# Designing a minibinder for a Saccharibacter ABM domain-containing protein

The target is an ABM domain-containing protein from Saccharibacter.

Target sequence: MTEAAGVTAIVTFPESRHDEGLSLFQRHLPMLRAYDGCRRFVVSHDIRARGVFTIHEEWVSEAHLDVHLKDKAITAIFAEIDALGGQITNIFTKEVHAS

Starting binder sequence: MDEERLKRIATAIVERYFEDKGIELISVEVKPPNKSFQSGADAWHVIRAIEDGEEKEWVGAMFLEGDKVVLLIKALDDGSADFDEYEAELEELE

Structure prediction before any mutation:
């Protein structure tokens, strides 16, 4: 049974930390996209507010996402974001399909 | 594990790491992982150290894995994505 799962997140750094936040994502994106079961991993920044980033992810299954989220490297990146003053709001999603 | 014991272990592994690297440690703050990140770490670190005559901030995340303790750590201004991975036996830190 295929149970594709998505993540939508907003990560907000202090405005003065925008460039540091951008660099953090740029450094980690190749590794983040390489996790087993990752179908999509896109980071964007708000063009009207410095320090504000969005993350959109798609995973083959909830199980793949769960393994990803528990990986030590991911947890360490979370600590790095927090150290820069980053705040995160995220939701875990299933795609709504047209009928 | 109670909070005081966890804090001692988390402090000790950072102190040991910096001693092994020969880098002057100024301070280590041990904090619980921010719940909004849904982190699997047992502790996070905010660290200040002197490297090449310059005070720098470092970040760490600690994981309890049975009788071992694992630390992932790096300087915040490091241009690399990679964390240095360091481990010690739990009994050696108590």
């Amino acid at each position: 049974m295929t149970e594709a799962a998505g993540v939508t997140a907003i990560v907000t750094f202090p405005e003065s930390r925008h460039d540091e936040g951008l660099s953090l994502f740029q450094r980690h994106l190749p590794m983040l996209r390489a996790y087993d079961g990752c179908r999509r991993f896109v980071v964007s920044h708000d063009i009207r507010a410095r320090g504000v980033f969005t993350i959109h992810e798609e995973w083959v299954s909830e199980a793949h996402l769960d393994v990803h989220l528990k990986d030590k490297a991911i947890t360490a990146i979370f600590a790095e974001i927090d150290a820069l003053g980053g705040q995160i709001t995220n939701i875990f999603t299933k795609e709504v399909h047209a009928s | 594990m109670d909070e005081e014991r966890l804090k001692r272990i988390a402090t000790a592994i950072v102190e040991r790491y910096f001693e092994d690297k020969g880098i002057e440690l100024i301070s280590v703050e041990v904090k619980p992982p921010n719940k909004s990140f849904q982190s699997g770490a047992d502790a996070w670190h905010v660290i200040r150290a002197i490297e090449d005559g310059e005070e720098k901030e470092w970040v760490g995340a600690m994981f309890l894995e049975g009788d071992k303790v694992v630390l992932l750590i790096k300087a915040l201004d490091d241009g690399s994505a990679d964390f240095d991975e360091y481990e010690a036996e739990l009994e050696e830190l108590e």

All structures and binding outcomes here are computed predictions, not laboratory measurements.

## The binder's strands and flanking loops

Binder Lys31, on the first strand, forms a salt bridge with target Asp82. Does K31R make the association less stable?

No, predicted stability is about the same. Arginine keeps the positive charge and the bridge, which probably explains the tie. Only improved mutants are carried forward, so the starting design remains the parent sequence.

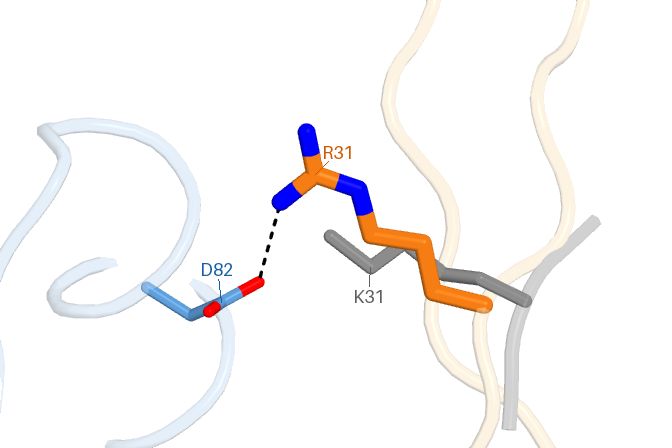
K31R beside target Asp82, with the old side chain gray, the new one orange and target residues blue. Only one of the repeated predictions is pictured each time, with dashes for its possible hydrogen bonds; the discussion ignores those that don't recur across predictions.

F37L/A81W alters two binder loops, where Phe37 lies against target Phe78, Ile81, Asp82 and Ile88, and Ala81 against target Arg27 and His28. True or false: this mutant is a weaker binder.

True, it is predicted to be weaker. Leu37 retains only target Phe78 and Ile88, and Trp81 finds no lasting partner. Either reduced packing or the bulky tryptophan could be responsible.

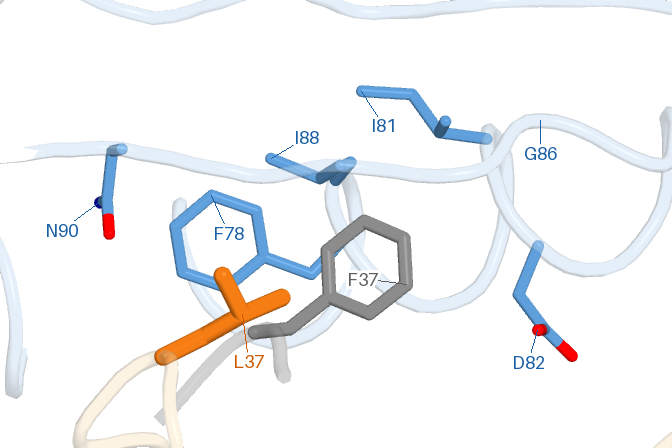
F37L among target Phe78, Ile81, Asp82 and Ile88.

Binder Leu72, on the fourth strand, meets target Lys72 and Ala76, while loop residue Gly79 grazes target Arg27. Would one expect L72I/G79R to bind less well than the parent sequence?

Yes, weaker binding is expected. Both positions keep their partners, but binder Ala61 loses target Ala76, and binder Phe83 loses target Glu80. Different branching or the loss of glycine's flexibility may shift the fit.

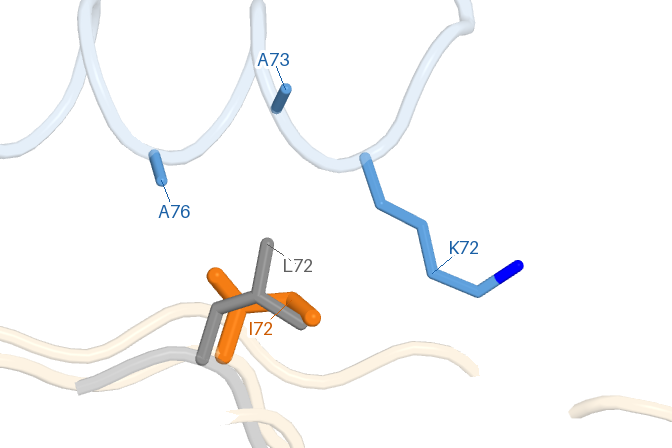
L72I beside target Lys72, Ala73 and Ala76.

Leu76, in a binder loop, rests on target Ala83. Is there any binding penalty from L76A?

Yes, a penalty is predicted. The alanine makes no steady contact, suggesting that leucine's reach is needed to cover this small hydrophobic spot.

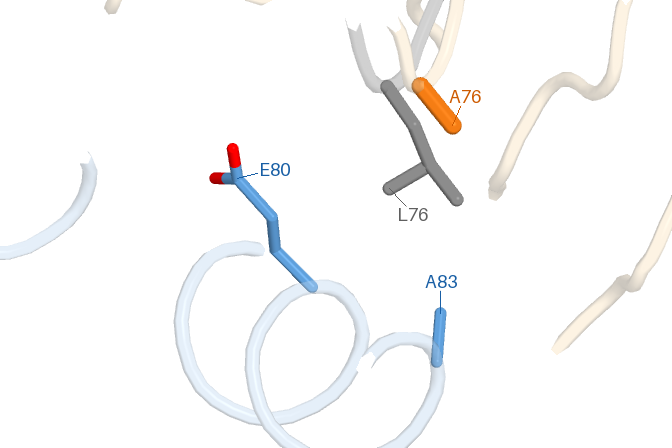
L76A near target Glu80 and Ala83.

In the binder's loops, Ala41 brushes target Thr75 and Ala81 sits against target Arg27 and His28. Does A41L/A81V at least match the parent sequence?

No, its predicted binding falls short. Leu41 settles against target Thr75, but Val81 only skims its partners, and binder Lys31 loses its salt bridge. Extra bulk at either site may displace the binder.

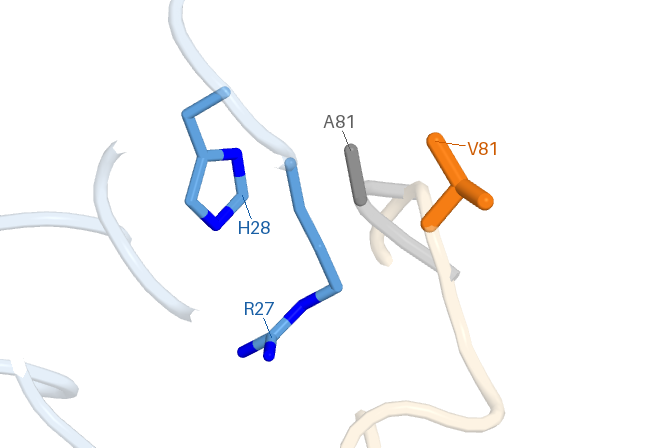
A81V beside target Arg27 and His28.

## Around target Lys72 and Arg27

On the binder's third strand, Phe63 contacts target Lys72 and Thr75, and Glu65 forms a salt bridge with that lysine. Does F63Y/E65R destabilize the association?

Yes, the modelled association is less stable. Tyr63 adds hydrogen bonds to target Thr75 and the Lys72 backbone, but the bridge is gone. Placing positive arginine near lysine is a plausible cause, though the tyrosine may contribute.

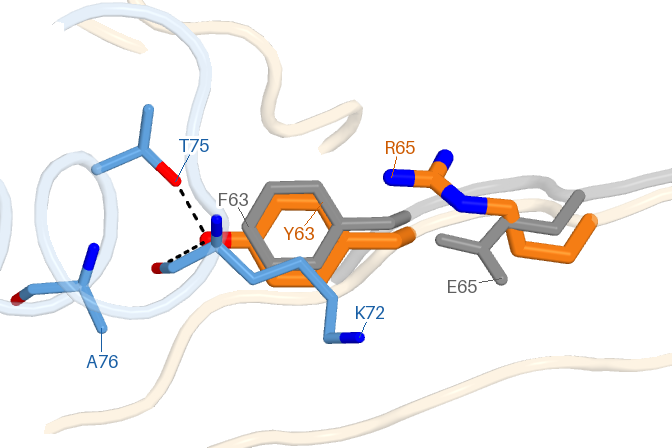
F63Y/E65R with target Lys72, Thr75 and Ala76.

K21L/F63L replaces binder Lys21, a helix residue with no steady target contact, and Phe63, which lies on target Lys72 and Thr75. True or false: binding weakens.

True, according to the prediction. Leu21 stays out of contact, Leu63 keeps both partners, and hydrogen bonds even appear elsewhere. The contacts do not explain the decline.

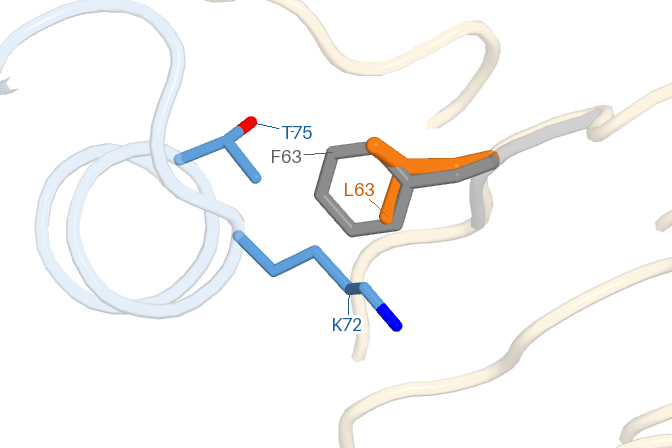
F63L against target Lys72 and Thr75.

Binder Val70, on the fourth strand, touches target Lys72, and binder Ala81 touches target Arg27 and His28. Would one anticipate poorer binding from V70D/A81W?

Yes, far poorer binding is anticipated. No reliable bound arrangement emerges, so the new contacts are unknown. Partly burying aspartate's charge or accommodating tryptophan could each be costly.

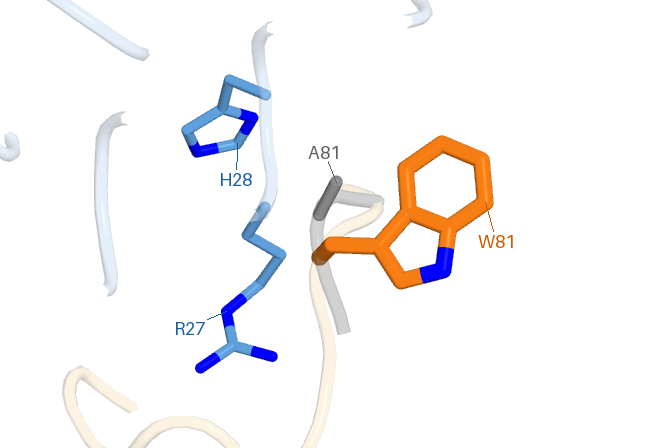
A81W with target Arg27 and His28.

Binder Glu65 pairs with target Lys72, while binder Leu72 leans on that lysine and target Ala76. Does E65D/L72Q carry a binding penalty?

Yes, a large predicted one. The shorter Asp65 loses the salt bridge, so charge without reach seems insufficient. Gln72 keeps leucine's partners but puts a polar amide in a formerly hydrophobic contact, which may also hurt.

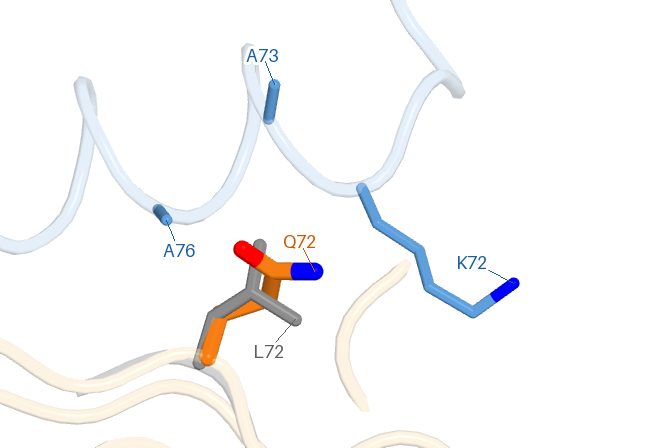
L72Q beside target Lys72, Ala73 and Ala76.

A81Y changes only the binder alanine next to target Arg27 and His28. Is this mutant at least as good as the parent sequence?

No, its computed binding falls far short. Tyr81 contacts target Arg27 but not His28, and binder Val59 loses target Ala83. The site probably has little room, consistent with the tryptophan and valine mutants.

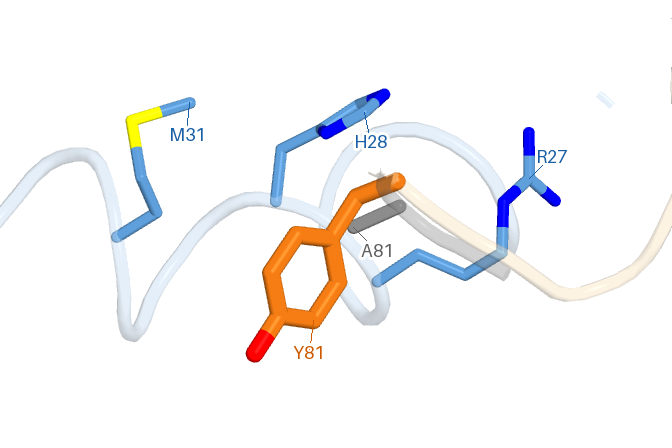
A81Y near target Arg27, His28 and Met31.

## Along the target helix from Lys72 to Asp82

In a binder loop, Asn34 hydrogen-bonds to target Asp82, and Phe37 covers target Phe78, Ile81, Asp82 and Ile88. Does N34L/F37I make the complex less stable?

No, predicted stability barely shifts, and the parent sequence stays. Leu34 loses the hydrogen bond and Ile37 keeps only target Phe78 and Ile88, so neither that bond nor the ring appears essential.

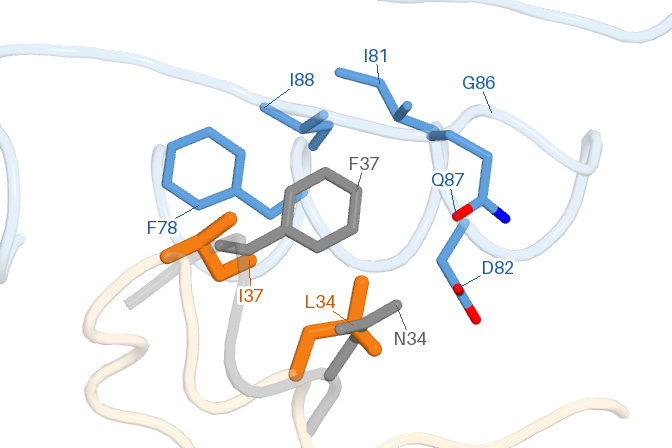
N34L/F37I with target Phe78, Ile81, Asp82 and Ile88.

On the binder's third strand, Ala61 meets target Ala76 and Glu65 bridges to target Lys72. True or false: A61L/E65R weakens binding.

True, predicted binding is far weaker, and the binder cannot be placed with confidence. Leucine may crowd the helix while arginine repels the lysine, but their effects are not separated.

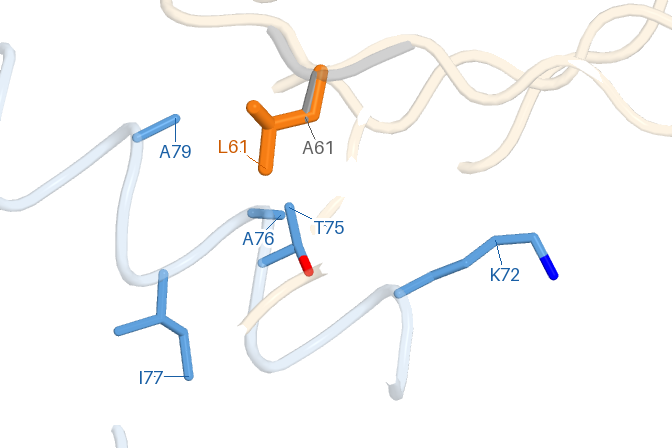
A61L, laid onto the earlier design's pose, near target Thr75, Ala76 and Ala79.

## Near target Glu20 and Phe78

Asp77, in a binder loop, has no lasting contact with the target. Would one expect D77N to bind less well than the parent sequence?

No, better binding is expected, and this mutant becomes the parent sequence. Asn77 touches and hydrogen-bonds to target Glu20, probably because a neutral amide can approach a carboxylate that repels aspartate. Binder Ser80 gains a backbone hydrogen bond to target Arg27, but several unsuccessful mutants have that too.

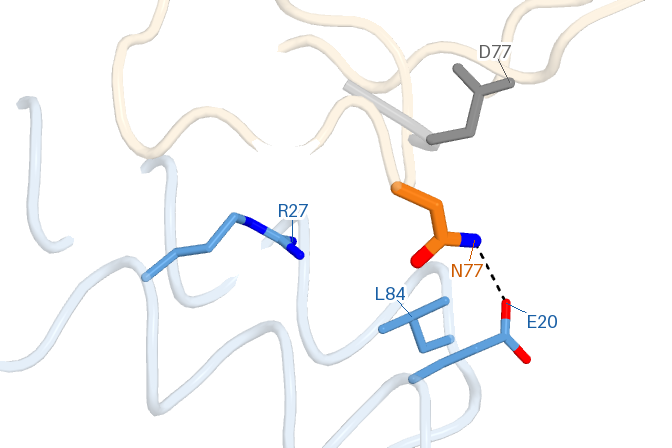
D77N with target Glu20, Arg27 and Leu84.

On the binder's second strand, Trp44 presses against target Phe78, Ala79 and Asp82, while His45 has no steady partner. Any binding penalty from W44F/H45I?

None; a gain is predicted, and both substitutions join the parent sequence. Phe44 keeps the same partners and Ile45 remains out of contact. Binder Ser36 now hydrogen-bonds to the backbone of target Ile88, and binder Ser39 meets target Thr75. The smaller ring may seat better, or isoleucine may stabilize the strand.

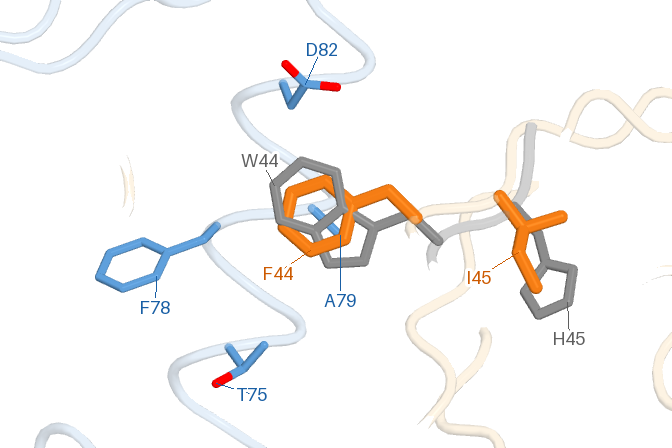
W44F/H45I with target Thr75, Phe78, Ala79 and Asp82.

## The binder's aromatic positions and their neighbours

Binder Phe37 now touches target Phe78, Asp82 and Ile88, and binder Phe83, in another loop, lies on target Ala76, Ile77 and Glu80. Does F37V/F83I clear the bar set by the parent sequence?

No, predicted binding falls far below it. Val37 reaches only target Ile88, while Ile83 touches target Ala73 and Ala76, leaving Ile77 and Glu80. The smaller side chains probably cover the helix too sparsely, though neither can be blamed alone.

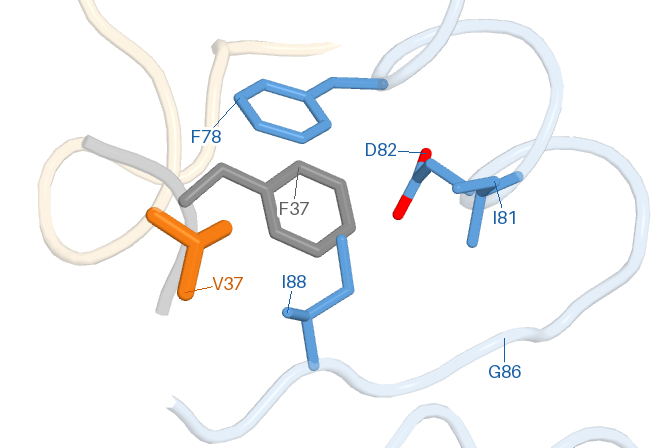
F37V near target Phe78, Asp82 and Ile88.

Binder Phe63 rests on target Lys72 and Thr75, and binder Leu76 on target Ala83. Does F63Y/L76Y make the association less stable?

Yes, much less stable in the model. Tyr63 hydrogen-bonds to target Thr75 but leaves Lys72, and Tyr76 moves to target Leu84. Binder Val59 and Ala61 also lose contacts, suggesting that one or both tyrosines push the sheet out of position.

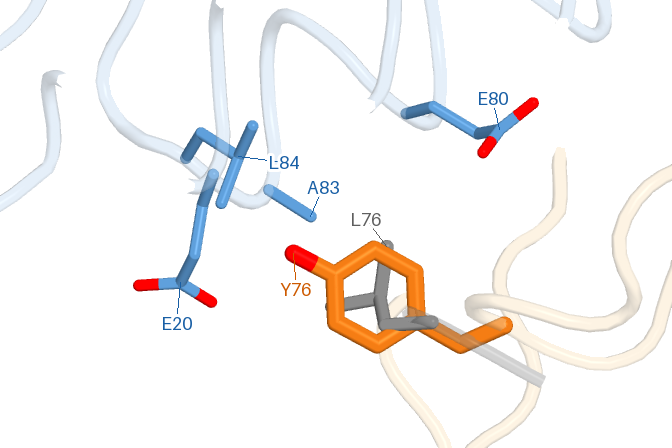
L76Y among target Glu20, Glu80, Ala83 and Leu84.

Binder Phe44 covers target Phe78, Ala79 and Asp82, and binder Leu72 meets target Lys72 and Ala76. True or false: F44Q/L72T gives a weaker binder.

True, it is predicted to be far weaker. Gln44 hydrogen-bonds to target Asp82 but loses Phe78, Thr72 loses target Ala76, and binder Phe83 slips off target Ile77 and Glu80. The new bond apparently cannot replace the hydrophobic packing.

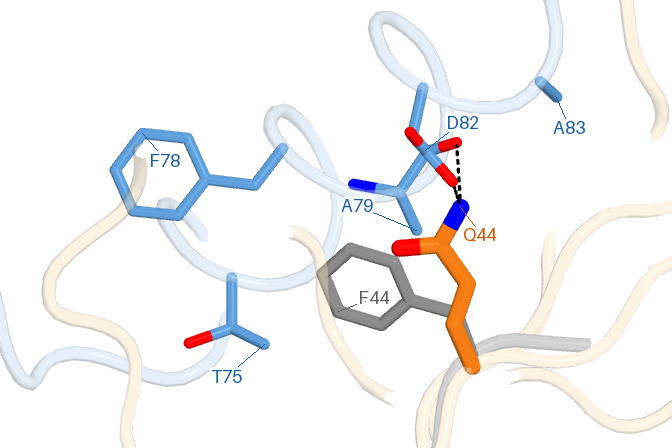
F44Q beside target Phe78, Ala79 and Asp82.

Binder Phe37 contacts target Phe78, Asp82 and Ile88, while binder Ala41 just grazes target Thr75. Would one anticipate poorer binding from F37Q/A41G?

No, one would anticipate better binding, and both substitutions are kept. Gln37 retains target Phe78 and Ile88, and Gly41 still only grazes Thr75. Binder Gly40 gains a backbone hydrogen bond to that threonine, although binder Asn34 loses its bond to target Asp82. Glycine may let the loop settle differently, or glutamine may suit a partly exposed site.

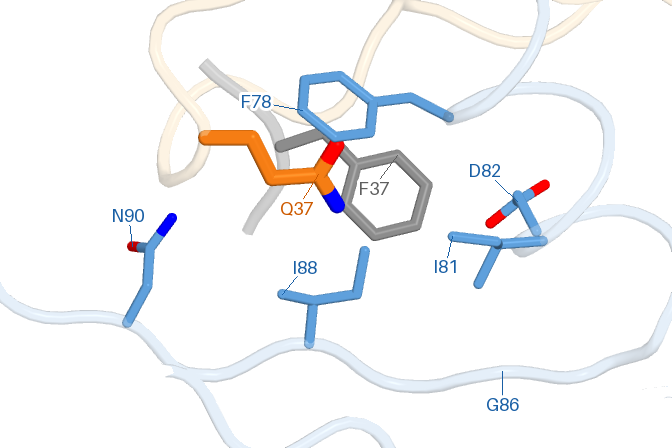
F37Q among target Phe78, Asp82 and Ile88.

## The whole interface

The best design carries F37Q/A41G/W44F/H45I/D77N and is predicted to bind far better than the start, with a confidently modelled interface.

Final binder sequence: MDEERLKRIATAIVERYFEDKGIELISVEVKPPNKSQQSGGDAFIVIRAIEDGEEKEWVGAMFLEGDKVVLLIKALNDGSADFDEYEAELEELE

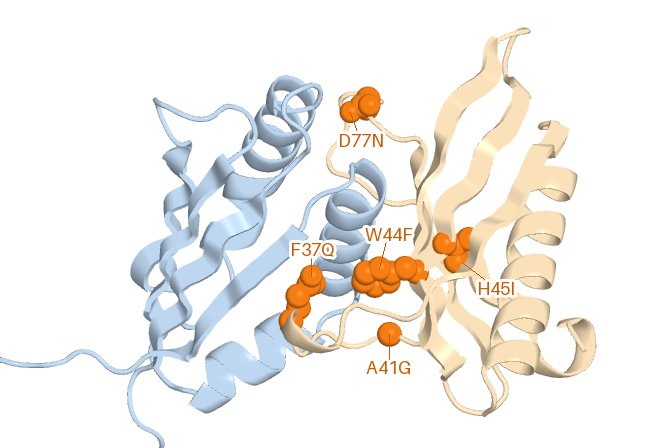
The final complex, with the target pale blue, the binder pale orange and side chains that differ from the start as orange spheres.

The predictions favor a close-fitting hydrophobic face along the target helix from Lys72 to Leu84. The binder supplies it with phenylalanine at 44, 63 and 83, leucine at 72 and 76, valine at 59 and 70, and a small alanine at 61. Binder position 81, next to target Arg27, also does best as alanine.

Around that face, the favored design pairs binder Lys31 (arginine is comparable) with target Asp82, binder Glu65 with target Lys72, and binder Lys74 with target Glu80. A neutral amide at binder position 77 suits target Glu20. Binder position 37 need not be aromatic, though its tolerated replacements still reach target Phe78 and Ile88.

The predictions argue most directly against enlarging binder Ala81 or trimming binder Leu76. From paired substitutions, they also disfavor polar replacements at binder positions 44, 70 and 72, bulk at 61, tyrosine at 63 or 76, smaller side chains at 63 or 83, and a shorter or positive side chain at 65. An added hydrogen bond seems a poor trade when it costs packing against the helix.